# Reading the interface of a bacteriohemerythrin minibinder

The target is bacteriohemerythrin from Gammaproteobacteria: MSLMQWADDRYGTSVDLCDNQHKELFDRVNALNDAVINRDRSDIGNRLDNLVDFVLKHFETEERLMEERGYSGLDHHRQEHDLLVRTCTEIQDKFHAGEMDVEEATMTYIKNWLDHHIPVIDKLYGPTLSN

The starting binder has 89 residues: SKYLKIQEGAFADFLALLIEQEYRRNRGGDSEEEKKLLEYYAEKFKELMEELEELEEDEDDEEDRAYREYVRYQIANNYAMVEQMLRKQ

A model of the two together, with the target as the first chain:
């Protein structure tokens, strides 16, 4: 059973572009988790890089939509994104430096973040960003 | 946001735990060292939760309530993960 399992009633934001990108995010988290289960450090590194790159792209898309539509919570949402980006890039940097591994606890931490950020924080922008 | 500092602390402390666990395991650290490390971070997360609960809620601001609840879940999940690790010791 995959680490992240999409459910429209739980994670749907009413914004198709964001929902589709959240599904792609889940796919990348699940791919990273598969590499962690297999203990393939080279594959973990590749999939971690792919995840971080997609996170950056996704956050830029969300923030652009929030700005274009005048979402009043944009500044707070950017602060959340900036914190996660700093955290993710620190994990990435330490992993490649050999100072940290990505293991089950790391993946559970990422899952817990997404399981609360998307349904609690991202859903707030739905009324403003949806037609 | 008035919750951002606590949230940043929760992220930083959990990442520090993961890094320190790896460092000690690579040096041949034993289970007693691991237990003490986990107990230290369990206490840190309890302190962050107490700090969060002392902050004044903005009853009229849906965003404030959502961000407070999000940070509460983050700290609670961090604590639960540490407790699970302790049970495996």

The binder lays its first and third helices against a mostly helical site. There the target mixes nonpolar residues, including Leu83, Met100 and Ile121, with acids, histidines and the aromatic Tyr109.

All structures and outcomes here are computed predictions, with no assay behind them. Each variant adds mutations to the incumbent, the best binder design so far, and is compared with it.

## 1. E63I

Is predicted binding preserved, improved or reduced following E63I?

Result: Greatly improved, and the variant becomes the incumbent. On the binder's third helix, Glu63 only grazes target Gly73, His76 and Leu124, whereas Ile63 settles against His76. A branched hydrocarbon probably suits that ring better than a carboxylate that prefers water. Farther off, binder Glu22 gains contact with target Met100 and a hydrogen bond to the Asp101 backbone.

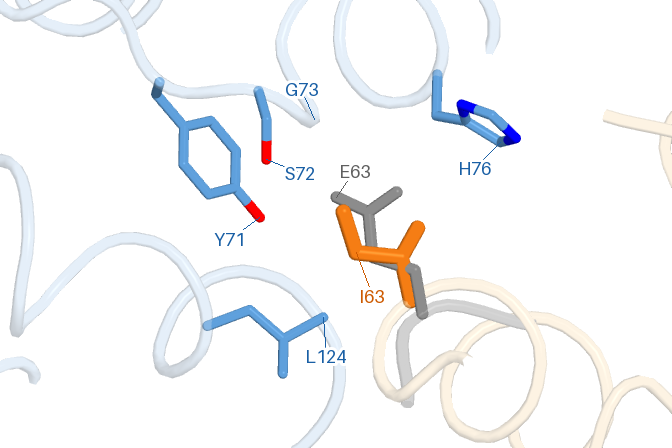
E63I, with the old side chain gray, the new one orange, and target residues including Gly73, His76 and Leu124 blue. These views use one predicted model apiece and draw its polar contacts as dashes; a bond that most other predictions lack is treated as absent in the text.

## 2. Q7A and F14D

Claim: the Q7A, F14D variant and the incumbent are predicted to bind about equally. True or false?

Result: False; predicted binding is far worse, and the incumbent stays. On the binder's first helix, Gln7 hydrogen-bonds to target Glu80 and touches Leu83, while Phe14 rests on target Tyr109. The variant cannot be placed reliably, so its contacts are unknown. Replacing an aromatic partner with a charge is plausibly costly, but neither mutation is tested alone.

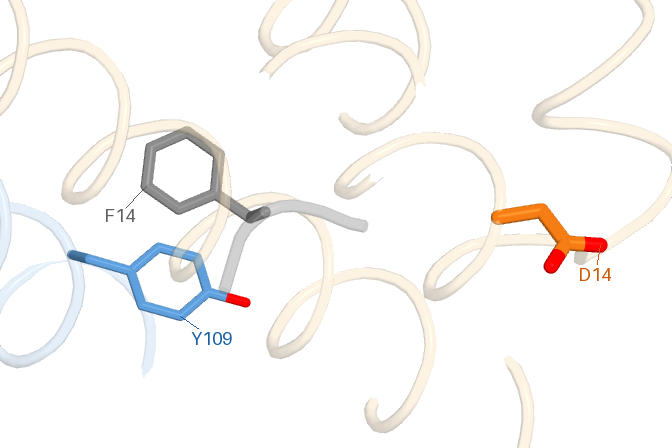
F14D beside target Tyr109, with the variant laid onto the earlier design's pose.

## 3. Q7R

How does predicted affinity change with Q7R?

Result: Predicted affinity holds steady, so Gln7 remains. Binder Arg7 turns the hydrogen bond with target Glu80 into a salt bridge and still touches Leu83. The cost of taking charges out of water may cancel their attraction.

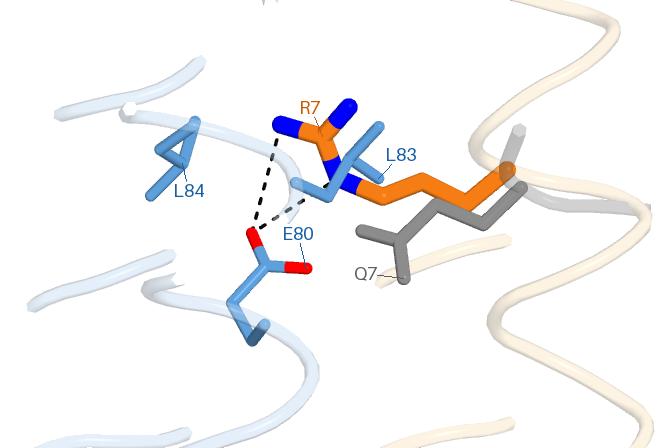
Q7R with target Glu80, Leu83 and Leu84.

## 4. Y70D

Is the Y70D variant predicted to bind worse than the incumbent?

Result: No, it is about equivalent, and the incumbent stands. On the binder's third helix, Tyr70 contacts target Glu80, His116, His117 and Ile121 and hydrogen-bonds to the Trp113 backbone. Asp70 packs only against Ile121 and sits near the like charge of Glu80. The contacts do not explain why this costs so little.

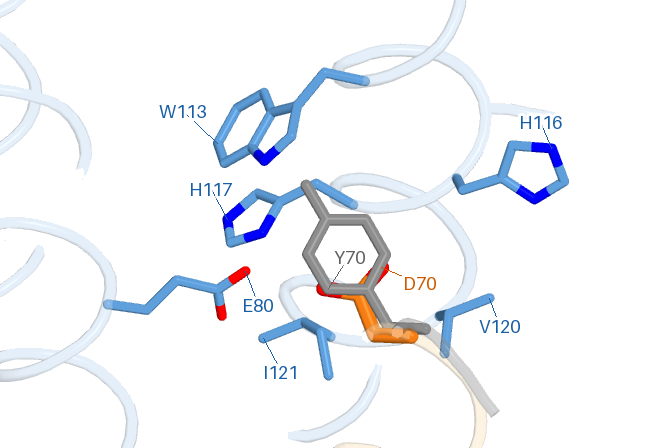
Y70D among target Glu80, Trp113, His116, His117 and Ile121.

## 5. Q7M and L15N

Compared with the incumbent, does the Q7M, L15N variant have improved predicted binding?

Result: No, predicted binding declines, and both mutations are dropped. Binder Met7 still touches target Leu83 but loses the hydrogen bond to Glu80. On the same helix, Leu15 lies against target Glu90, Ile91 and Met100, while Asn15 offers only a hydrogen bond to Glu90. Uncovering that nonpolar patch may hurt, though either mutation could be responsible.

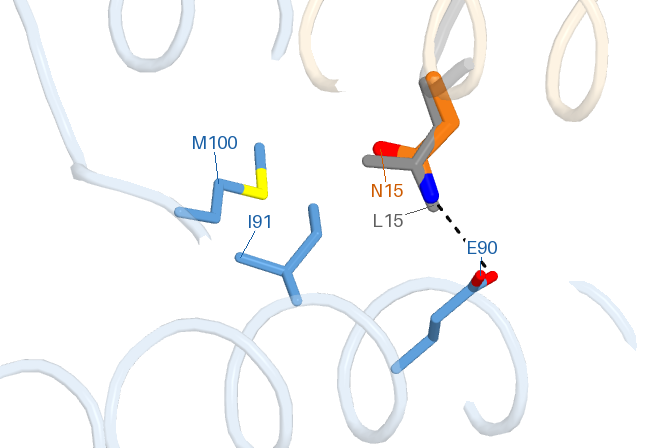
L15N with target Glu90, Ile91 and Met100.

## 6. I63V and A66K

What are I63V and A66K likely to do to binding?

Result: They are predicted to diminish it, so the incumbent stays. The binder's shorter Val63 scarcely reaches target His76, where Ile63 makes firm contact. Binder Lys66 retains alanine's contact with target Leu124 and adds Val120, bringing a charged side chain to nonpolar neighbours. Either change could account for the decline.

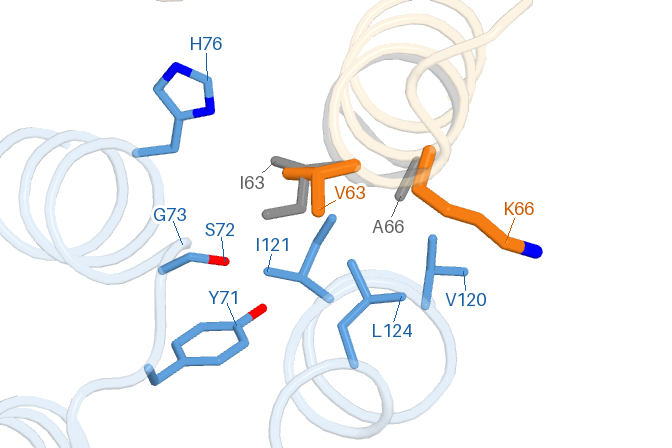
I63V and A66K with target His76, Val120, Ile121 and Leu124.

## 7. Y67W and Y70E

Is predicted binding preserved, improved or reduced following Y67W and Y70E?

Result: Improved, and both mutations join Ile63 in the new incumbent. Binder Tyr67 touches target His76 and Ile121 and hydrogen-bonds to the backbones of His76 and His77; Trp67 instead lies against His76 and Glu80. Binder Glu70 keeps tyrosine's contacts with target His117 and Ile121 and hydrogen-bonds to His117 in place of Trp113, despite the nearby negative Glu80.

Binder Ile63 also gains contact with target Ser72 and Gly73. The third helix may be seated better, but the credit belongs to the pair.

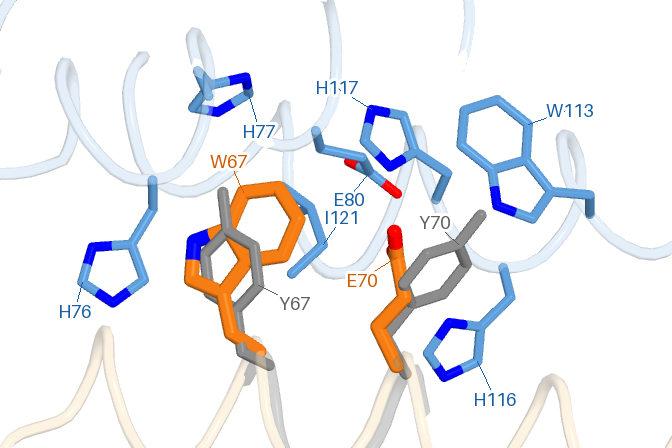
Y67W and Y70E with target His76, His77, Glu80, His117 and Ile121.

## 8. E22K and K88R

Claim: the E22K, K88R variant and the incumbent are predicted to bind about equally. True or false?

Result: True, and neither mutation is kept. On the binder's first helix, Glu22 sits near the target's acidic Asp101 and Glu103. Lys22 forms a salt bridge with Asp101 but loses the bond to its backbone and approaches the target's positive Arg41, so the effects may cancel. Near the binder's end, Lys88 has no stable contact, and Arg88 only brushes target Glu104.

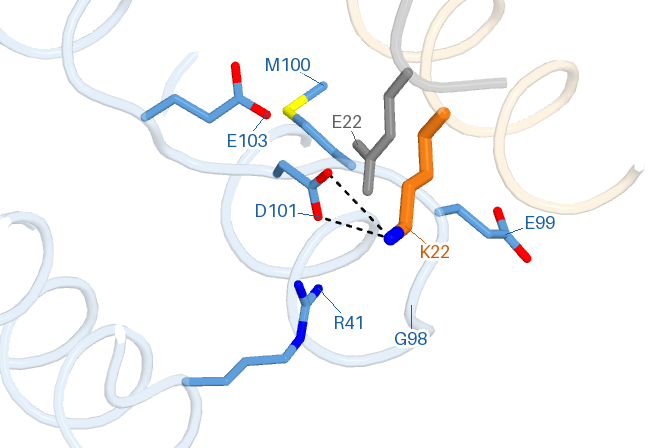
E22K with target Arg41, Met100, Asp101 and Glu103.

## 9. Q74N

What change in predicted affinity results from Q74N?

Result: Predicted affinity stays level, and Gln74 is retained. Either amide on the binder's third helix hydrogen-bonds to target Tyr109, which probably explains why the shorter one is tolerated.

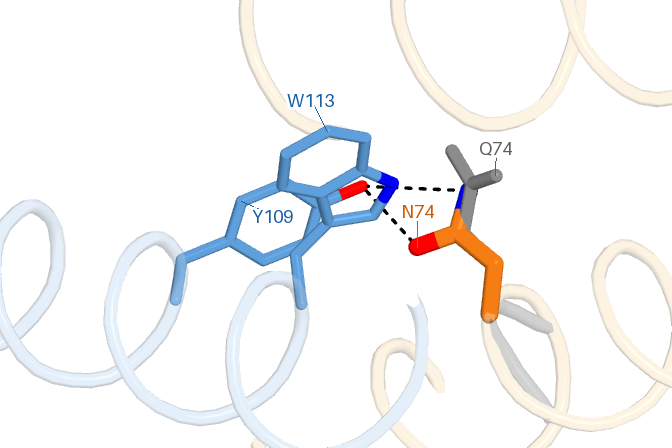
Q74N with target Tyr109 and Trp113.

## 10. F11I and L15I

Is the F11I, L15I variant expected to bind worse than the incumbent?

Result: No, it is comparable, and the incumbent continues. On the binder's first helix, Phe11 contacts target Leu83, Leu84 and Tyr109, while Ile11 meets target Leu83 and Thr87. Binder Ile15 gives up leucine's contact with target Glu90 but still covers Ile91 and Met100. Nonpolar character seems to matter more here than exact shape.

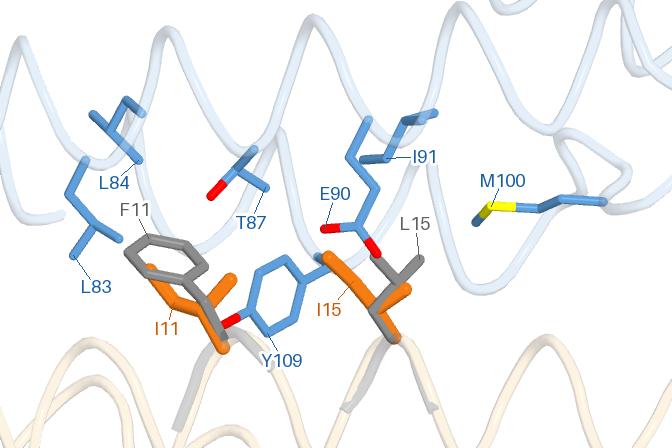
F11I and L15I with target Leu83, Leu84, Thr87, Ile91, Met100 and Tyr109.

## 11. N77T

Does N77T improve predicted binding over the incumbent?

Result: No, predicted binding weakens, so Asn77 stays. On the binder's third helix, Asn77 both touches and hydrogen-bonds to target Asn112. Thr77 keeps the contact without the bond. That loss is the likeliest cause, and new hydrogen bonds from binder Glu70 to target Trp113 and His116 do not make up for it.

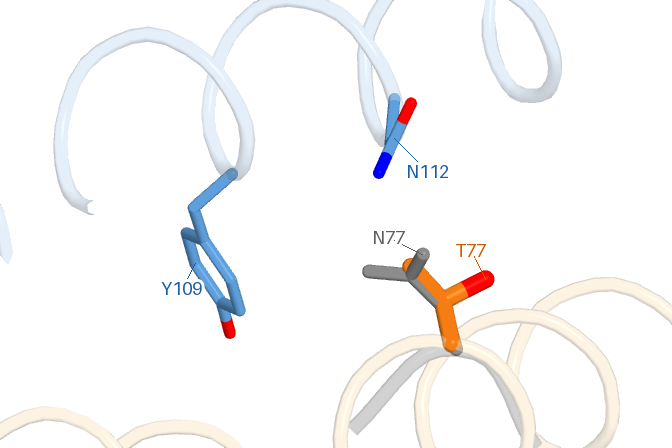
N77T with target Tyr109 and Asn112.

## 12. F11Y and E70D

What are F11Y and E70D likely to do to binding?

Result: Little or nothing is predicted to change, and neither is adopted. Unlike phenylalanine, binder Tyr11 hydrogen-bonds to target Glu80 and Trp113, but binder Gln7 loses its own bond to Glu80. Shortening binder Glu70 to Asp70 moves its hydrogen bond from target His117 to His116. Gains and losses appear to balance.

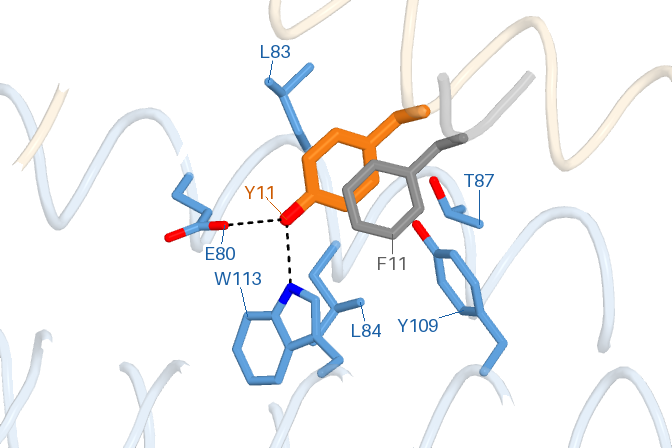
F11Y with target Glu80, Leu83, Leu84, Tyr109 and Trp113.

## 13. F14Y and E22D

Is predicted binding preserved, improved or reduced following F14Y and E22D?

Result: Reduced, so the incumbent holds. Binder Tyr14 rests on target Tyr109, as phenylalanine does. Binder Asp22 loses glutamate's hydrogen bond to the target Asp101 backbone while staying near its negative charge. Binder Ile19 also parts from target Met100, and binder Phe11 and Gln74 from Tyr109. The fit may loosen, though neither mutation can be singled out.

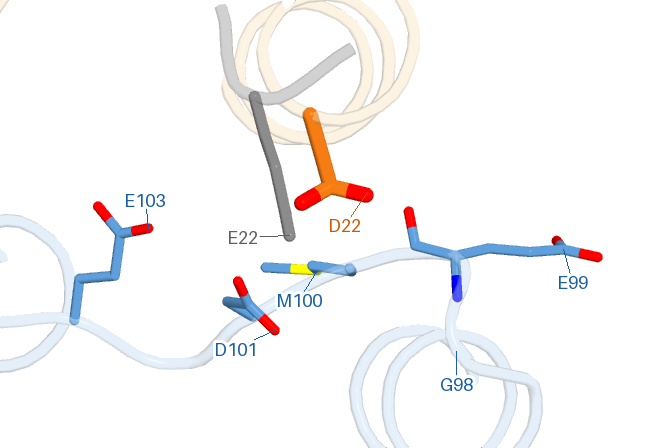
E22D with target Glu99, Met100, Asp101 and Glu103.

## 14. L4I

Claim: the L4I variant and the incumbent are predicted to bind about equally. True or false?

Result: True, and Leu4 remains. Early in the binder's first helix, Leu4 touches target Gln79 and Leu83, whereas Ile4 reaches only Gln79. The lost contact seems dispensable, perhaps because other binder residues also cover Leu83.

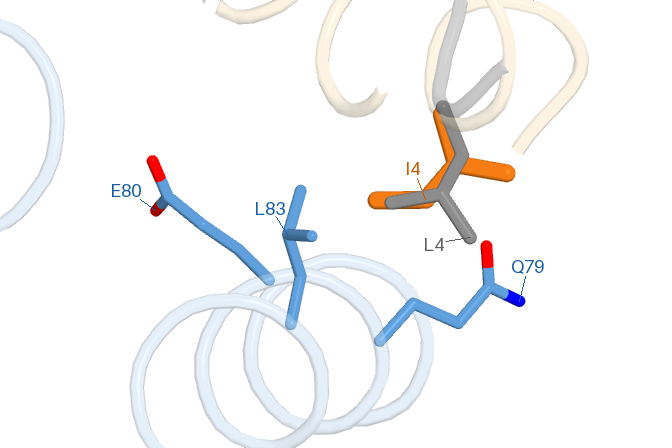
L4I with target Gln79, Glu80 and Leu83.

## 15. L4V and L18F

Is the L4V, L18F variant predicted to bind worse than the incumbent?

Result: Yes, it is worse, and it is set aside. Binder Val4 keeps target Gln79 and loses Leu83, as the tolerated Ile4 does. On the same helix, Leu18 skims target Ala105 and Thr106, while Phe18 leans on target Met100 and Glu103. Binder Ile19 loses Met100, and binder Phe11 and Gln74 lose target Tyr109. The ring may displace its neighbours, although L4V could contribute.

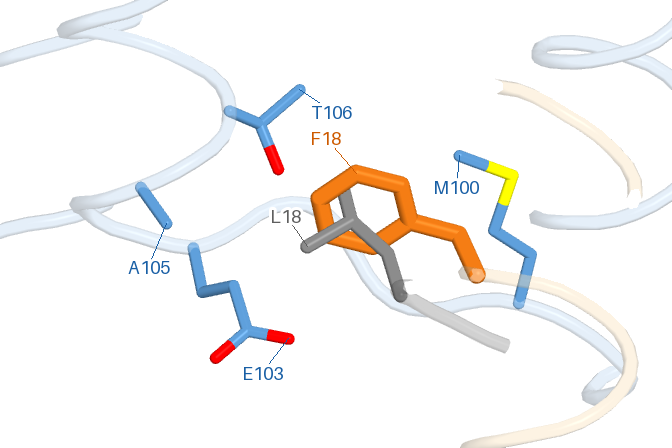
L18F with target Met100, Glu103, Ala105 and Thr106.

## 16. W67F and N77Y

Compared with the incumbent, does the W67F, N77Y variant have improved predicted binding?

Result: No, predicted binding falls, and neither mutation is kept. Binder Phe67 retains tryptophan's contacts with target His76 and Glu80 and adds His77 and Ile121. Binder Tyr77 touches target Tyr109 and Asn112 but lacks asparagine's hydrogen bond, and binder Met81 loses target Ala105 and Thr108. The parallel with N77T points toward position 77 without clearing W67F.

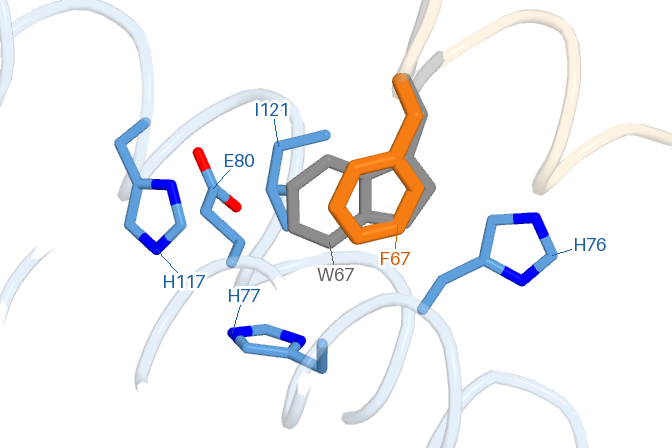
W67F with target His76, His77, Glu80 and Ile121.

## The resulting design

The best design overall is variant 7, which carries E63I, Y67W and Y70E. It has a confidently modelled interface and is predicted to bind far better than the start.

Its sequence is: SKYLKIQEGAFADFLALLIEQEYRRNRGGDSEEEKKLLEYYAEKFKELMEELEELEEDEDDEIDRAWREEVRYQIANNYAMVEQMLRKQ

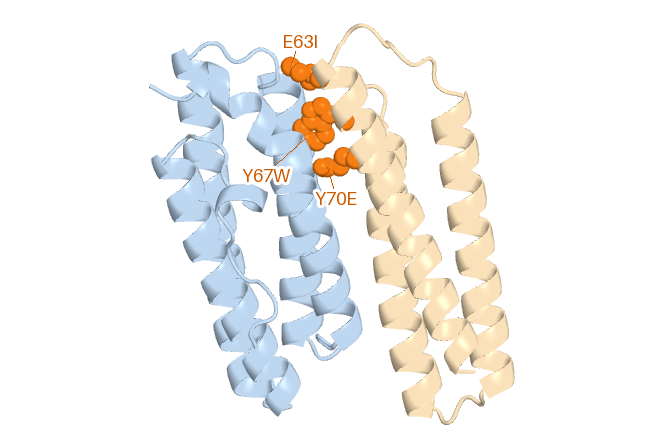
The whole final complex, with the target pale blue, the binder pale orange, and the E63I, Y67W and Y70E side chains as orange spheres.

## What this target wants from a binder

On the binder's third helix, the predictions most clearly favor a nonpolar isoleucine at 63 against target His76 and a hydrogen-bonding asparagine at 77 facing target Asn112. They also favor binder Trp67 and Glu70 together, a broad ring on target His76 and a polar partner for His117, although position 70 tolerates several side chains. Either amide serves at binder position 74.

On the first helix, they favor largely nonpolar side chains at 11 and 15, covering target Leu83, Ile91 and Met100. With evidence partly or wholly from paired mutations, they also support a partner for target Glu80 at binder position 7 and phenylalanine at 14 against target Tyr109.

The predictions argue against giving up the hydrogen bond at binder position 77. More tentatively, they disfavor charged or small polar residues at 14, 15 and 66, shorter side chains at 22 and 63, and extra bulk at 18. New salt bridges from positions 7 and 22 bring no clear predicted gain.